Client: The target is a DUF3859 domain-containing protein from Paracoccaceae, possibly just one domain of it. The site is a patch of strands and adjoining loops, and the binder is a nanobody, numbered sequentially along its chain.

Target: MIDPSVAALQLGVFCALQEMNQRPAPGTLSGWIHVPEGEIDFHWPDRQIVPAQIGLAFGVKSRMTPGVFASGEMRVYRPGRTTPETWDSTFTDLSDQFGFFRFDREDELIPGTWRFEAWAGETRLYAVEFEVAPTAALPRIAQACGAIS

Starting binder: EVQLVESGGGLVQAGDSLRLSCTASGRISSNFLMAWFRQAPGKEREFVSVISLSDGIADYADSVRGRFSISADSAKNTVYLQMNSLKPEDTAVYYCAVPDFKNRVFRITSKGNFHWGQGTQVTVSS

This is the structural model for those sequences.
């Protein structure tokens, strides 16, 4: 379900091999989130099946309807967890808000359903699911990031 | 309960600059928006500018874009509106506003779910 205040929603997978800035995010397991320095495009737009591989990232971009702003929160549920990781985010009609997860450590490579939710107060702006699969099931994507970088 | 205190209004001449401030206190979330609206005599209250205190993302009404600049000091829950190149049509009572805590999605033209300050008068003489 997508709230009417959301005008556009894009999702997918990308190779996240470059350094990014970090911002404190106490509601995450690491305590930080990655902040891109510039625009990042999905290498695999519209893909919701993700190899469990370090260096891959996946997530959601959103744009609000004209004249709509939201002070909100991303919530990411790893497989089997009822308590999400959370961080603050601003959703605007001026630019895409980008909520993503990057696999940095082997203990994050958890196959299963990962759910991304965006919330503004009591309003859920969107909910999107990704299926993370072992790399053996998705060898073309898993190998492609070496060719791209 | 949120309380908003505006300051910085006054009488200035066309072309001058003026800086408004608004400090929020009381029950405040760390990730909220603060906005400026204004109301000229005989007109409806109109949106001027908005900023997110969590990341500093801001927007402006077209009538002030390029002349006004909004900024925030999130440690003090304070926003500033720097108003440059003021015109007589900028004359209005300027209100600081915070969207209601429960509803953090707002449309610029919707005024129903805001906490408002008392307003500060800005008068620009020709």
């Amino acid at each position: 379900m997508i709230d009417p205040s959301v005008a556009a929603l894009q999702l997918g997978v990308f190779c996240a091999l470059q350094e990014m800035n970090q911002r404190p995010a106490p509601g995450t397991l690491s305590g930080w989130i990655h902040v891109p320095e510039g625009e990042i495009d999905f290498h695999w737009p519209d893909r919701q099946i993700v190899p469990a591989q370090i260096g891959l990232a996946f997530g959601v971009k959103s744009r609000m309807t004209p004249g709509v702003f939201a002070s909100g929160e991303m919530r990411v549920y790893r497989p089997g967890r009822t308590t999400p990781e959370t961080w603050d985010s601003t959703f605007t009609d001026l630019s895409d808000q980008f909520g993503f997860f990057r696999f940095d450590r082997e203990d994050e490579l958890i196959p299963g359903t990962w759910r991304f939710e965006a919330w503004a107060g009591e309003t859920r702006l969107y909910a999107v699911e990704f299926e993370v699969a072992p790399t053996a099931a998705l060898p073309r994507i898993a190998q492609a990031c070496g060719a791209i970088s | 309960e949120v309380q908003l205190v505006e300051s910085g209004g006054g009488l200035v001449q066309a072309g001058d600059s003026l800086r408004l401030s608004c400090t929020a206190s009381g029950r405040i979330s760390s990730n909220f928006l603060m906005a400026w609206f204004r109301q000229a005599p005989g007109k409806e209250r109109e949106f001027v500018s908005v900023i997110s205190l969590s990341d500093g993302i801001a927007d402006y009404a077209d009538s002030v874009r390029g002349r006004f600049s909004i900024s925030a000091d999130s440690a003090k829950n304070t926003v500033y509106l720097q108003m440059n190149s003021l015109k007589p049509e900028d004359t209005a009572v300027y209100y600081c506003a915070v969207p209601d805590f429960k509803n953090r999605v707002f449309r610029i033209t919707s005024k129903g779910n805001f906490h408002w300050g008392q307003g500060t008068q800005v008068t620009v003489s020709s």

How do they meet?

Consultant: Every structure and outcome here is computed, with no experimental check. Binder CDR3 residues R104, F106 and I108 form backbone hydrogen bonds with target S71, F69 and G67. Binder L33, V50 and D59 rest against target F69, while binder S52 and D55 hydrogen-bond to target T90.

Client: Say we engineer R107F into the binder. Gain, loss, or no real change?

Consultant: A predicted loss. This CDR3 arginine lies against target V68, and the variant cannot be placed reliably. A hydrophobic neighbor apparently isn't reason enough for an aromatic ring.

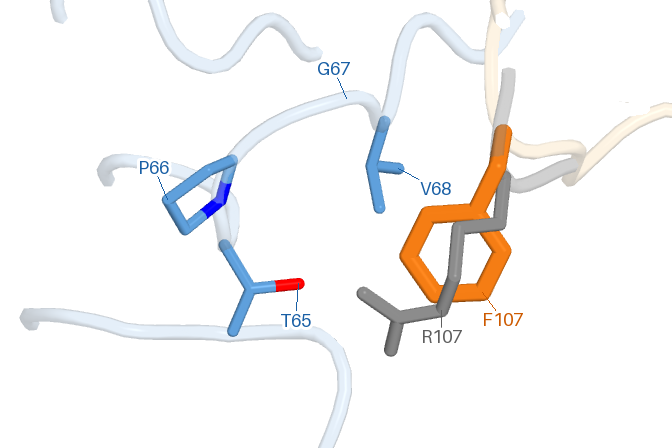
R107F near target G67 and V68, with the old side chain gray, the new one orange and target residues blue. The close-ups each come from a single predicted structure, whose polar contacts are dashed; a bond that most other predictions lack is treated as absent in the text.

Client: Does F106Y outperform the best design so far?

Consultant: No, it is predicted to underperform. Binder F106 touches target F69 besides pairing with its backbone; tyrosine leaves no dependable arrangement. Its hydroxyl may suit these largely nonpolar surroundings poorly.

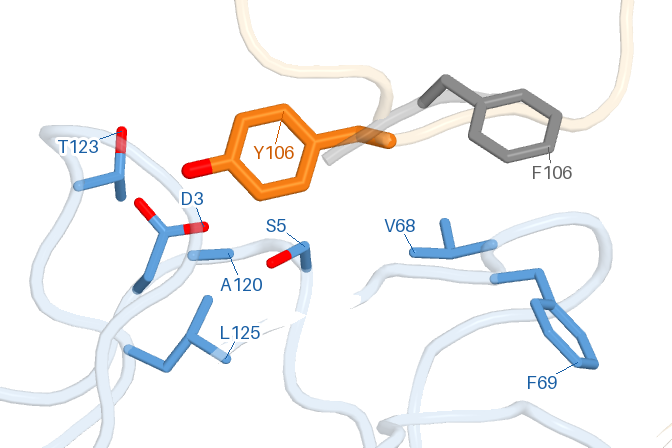
F106Y among target V68, F69, A120 and L125.

Client: Do N31D and D59F together tend to improve or spoil binding?

Consultant: They are predicted to spoil it badly. In CDR1, N31 hydrogen-bonds to the target's G72 backbone and touches D88; in CDR2, D59 meets target F69 and L94. The variant has no trustworthy placement. Repulsion from D88 or crowding by the ring could be responsible, but neither mutation is tested alone.

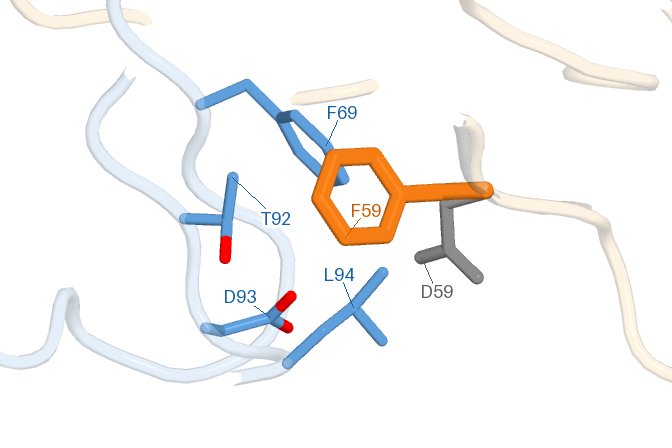
D59F overlaid on the earlier design's pose, near target F69, D93 and L94.

Client: Would F106W help or hurt?

Consultant: Neither, really, in the prediction. Tryptophan keeps the backbone bond to target F69 but loses the packing there, so extra bulk seems to buy nothing. The starting design stays.

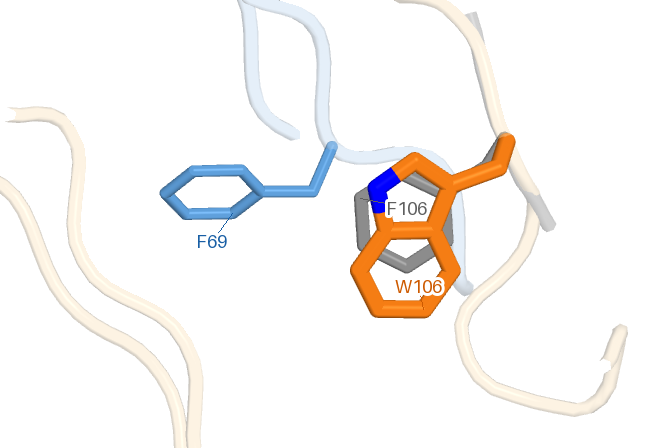
F106W beside target F69.

Client: Is F114L likely to be harmful?

Consultant: No, it is predicted to be beneficial, and it carries forward. Neither residue at this CDR3 position holds a steady target contact, but binder K102 now settles against target E122. The effect may be indirect, through loop shape.

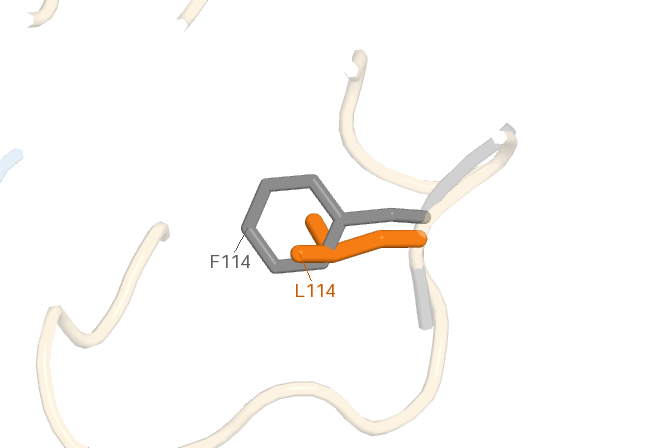
F114L, with no target residue close enough to draw.

Client: Say we introduce N103L. Gain or loss?

Consultant: A computed loss. N103 in CDR3 only grazes target T123, and leucine finds no lasting partner. Binder K102 loses its backbone bond and packing with target E122, and binder R104 leaves target A120. Asparagine may support the loop's conformation.

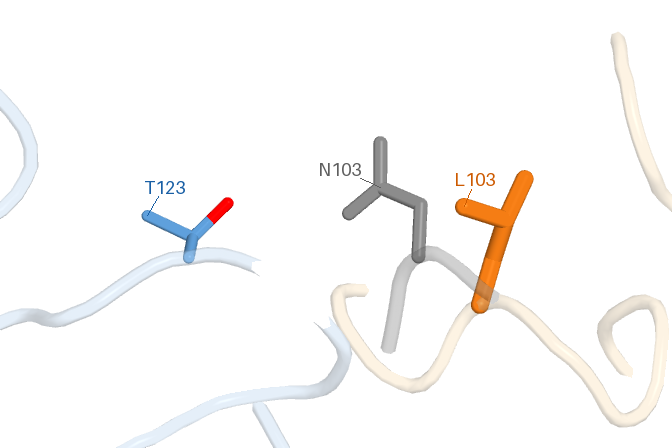
N103L beside target T123.

Client: Does V105Y beat the best design so far?

Consultant: No, it is expected to bind less well. Valine in CDR3 touches target A70, and tyrosine reaches V68 and A120 too, while binder S54 gains a hydrogen bond to target R23. However, binder K102 and R104 lose their contacts with target E122 and A120, respectively. The ring may displace its own loop.

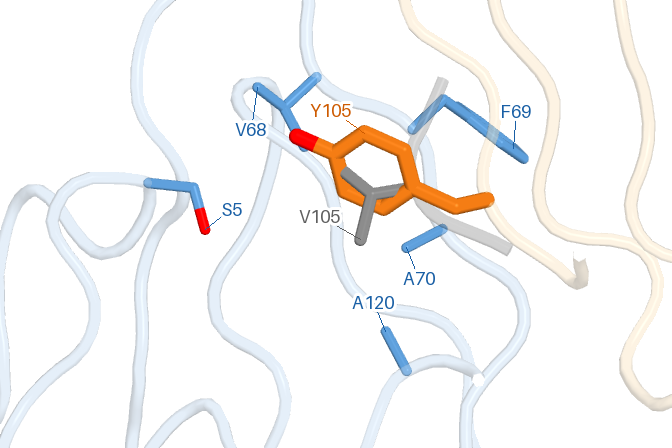
V105Y near target V68, A70 and A120.

Client: Does S54K tend to improve or spoil binding?

Consultant: It spoils predicted binding severely. In the best design so far, this CDR2 serine hydrogen-bonds to target T90. With lysine, no convincing complex emerges; a long, charged chain probably cannot replace that short link.

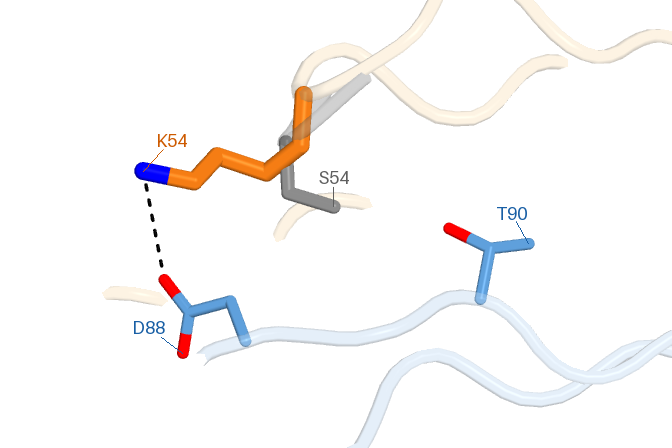
S54K near target D88 and T90.

Client: Would S52V help or hurt?

Consultant: Hurt, greatly, as modelled. S52 in CDR2 both touches and hydrogen-bonds to target T90, and the variant's placement is uncertain. Valine removes the hydroxyl and adds a branch, which suggests this spot needs something small and polar.

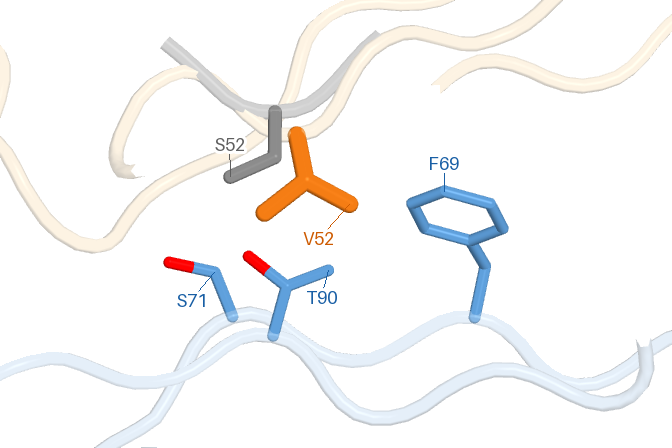
S52V overlaid on the earlier design's pose, near target F69, S71 and T90.

Client: Is A58G likely to do harm?

Consultant: Yes, harm is predicted. This CDR2 alanine only brushes target L94, and glycine has no steady contact. Binder K102 also loses its hold on target E122. Added flexibility could matter, but the local contacts don't explain that change.

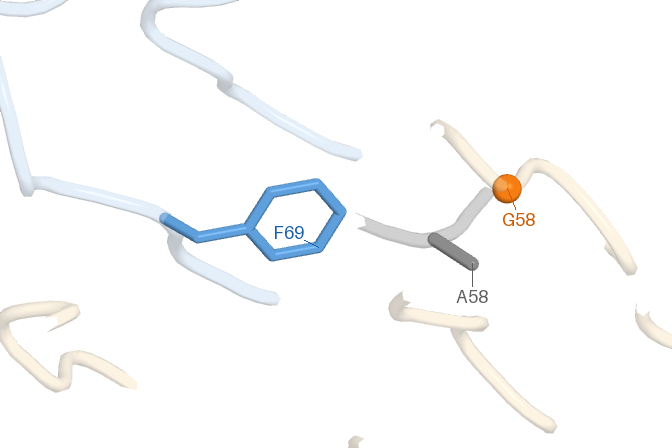
A58G with target F69.

Client: Say this step makes F106L. Gain, loss, or no change?

Consultant: A predicted gain, kept alongside F114L. Leucine preserves the backbone bond to target F69 without the ring's packing. A smaller hydrophobic side chain may fit more easily, though no new contact accounts for it.

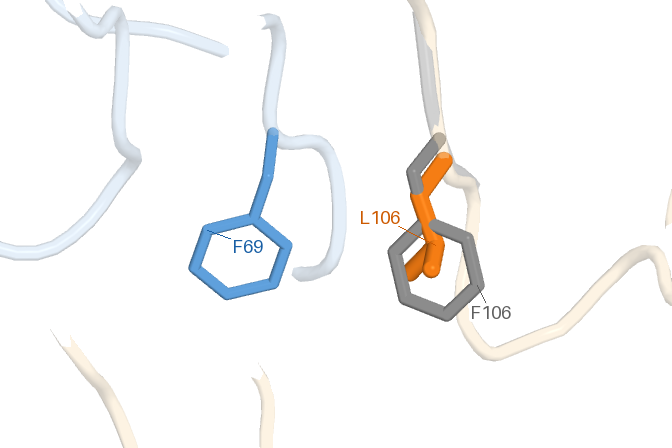
F106L beside target F69.

Client: Does D55T with D59I outperform the best design so far?

Consultant: No, they are predicted to perform alike, so neither CDR2 mutation is kept. T55 retains the hydrogen bond to target T90 and adds packing. I59 still meets target F69 and L94, adds T92, and removes a negative charge near target D93. Binder F47 and L106 gain contact with target F69, and binder S54 with target D88. Why all this brings no benefit is unclear.

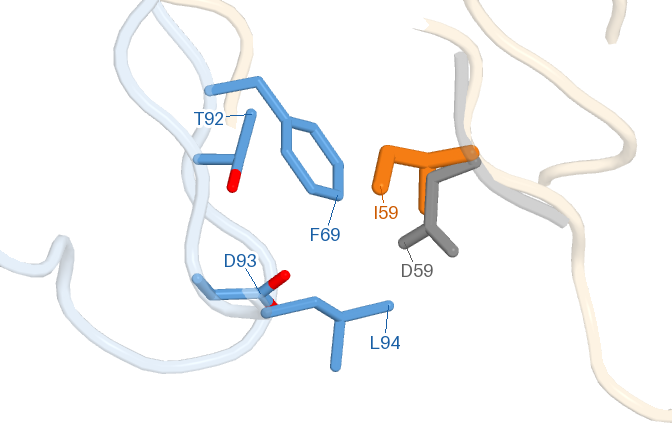
D59I among target F69, T92, D93 and L94.

Client: Would L106T tend to improve or spoil things?

Consultant: It is expected to spoil binding badly. Leucine pairs with the backbone of target F69, whereas the threonine variant finds no reliable position. Like tyrosine, threonine brings a hydroxyl, and it may also offer too little nonpolar surface.

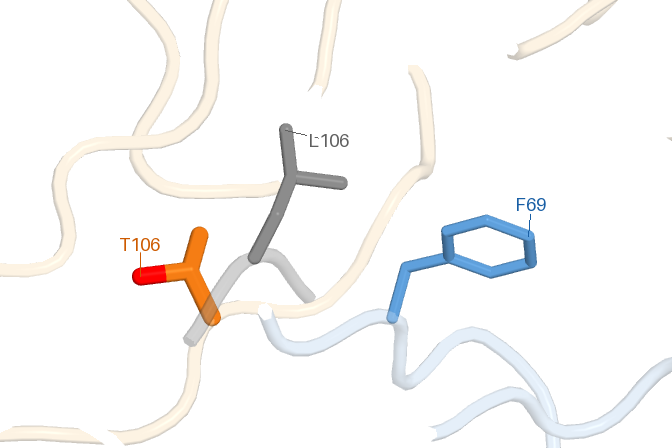
L106T beside target F69.

Client: Would V105I help or hurt?

Consultant: Help, by prediction, and it carries forward. In the best design so far, valine only skims target V68, F69, A70 and A120. Isoleucine sits against target A120 and T123, plausibly filling a gap without tyrosine's bulk.

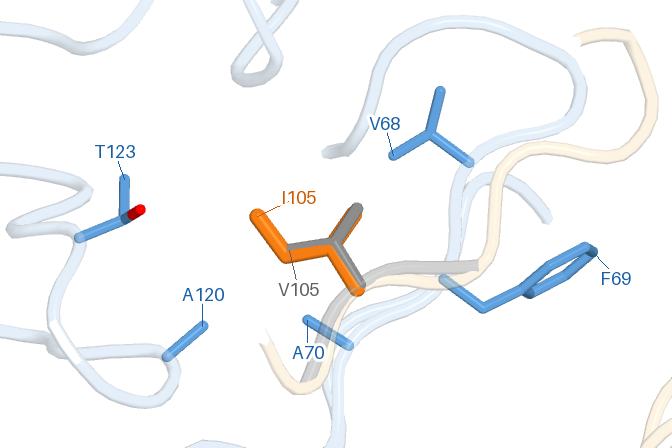
V105I near target A70, A120 and T123.

Client: Are I108T and T109D together likely to be harmful?

Consultant: No, a benefit is predicted, and both CDR3 mutations stay. T108 keeps the packing and backbone pairing with target G67 and adds a hydrogen bond to that backbone. Position 109 has no steady contact before or after, while binder R104 gains packing against target S71. The new bond may help, but the credit belongs to the pair.

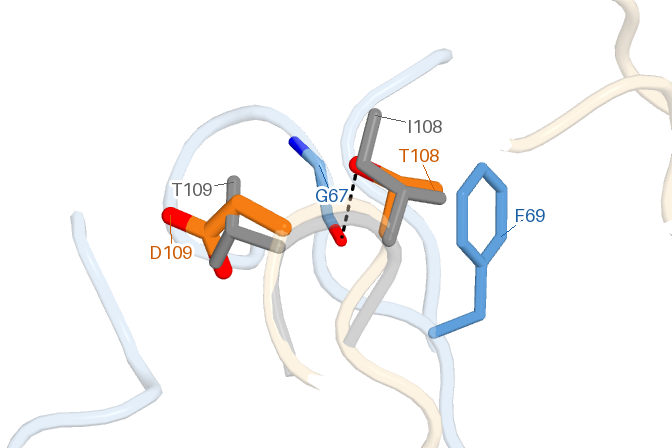
I108T and T109D near target G67 and F69.

Client: Which design is best overall?

Consultant: The one carrying V105I, F106L, I108T, T109D and F114L. It is predicted to bind far better than the start, with a confidently modelled interface.

Final binder: EVQLVESGGGLVQAGDSLRLSCTASGRISSNFLMAWFRQAPGKEREFVSVISLSDGIADYADSVRGRFSISADSAKNTVYLQMNSLKPEDTAVYYCAVPDFKNRILRTDSKGNLHWGQGTQVTVSS

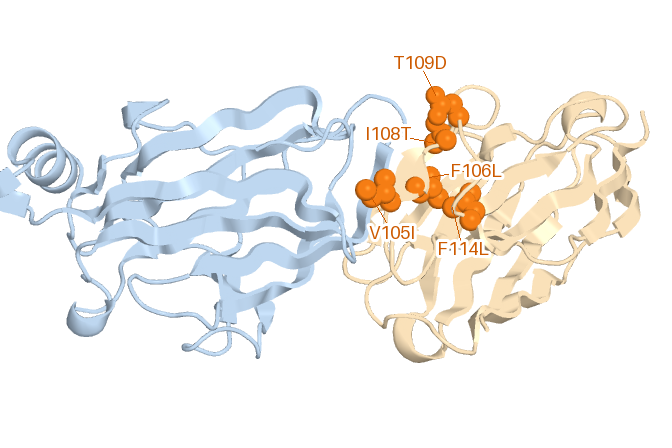
The final complex, with the target pale blue, the binder pale orange and the mutated side chains as orange spheres.

Client: What does this target want from a binder?

Consultant: The predictions favor a CDR3 whose backbone at 102, 104, 106 and 108 pairs with target E122, S71, F69 and G67. They prefer medium aliphatic side chains, isoleucine at 105 and leucine at 106 and, away from the interface, 114, plus T108 together with D109. They also favor small polar serines at binder 52 and 54 facing target T90, with binder L33, V50 and D59 remaining around target F69.

They disfavor tyrosine at 105, hydroxyls at 106, phenylalanine at 107, leucine at 103, glycine at 58, valine at 52, lysine at 54, and N31D combined with D59F. Extra contacts alone do not ensure better predicted binding.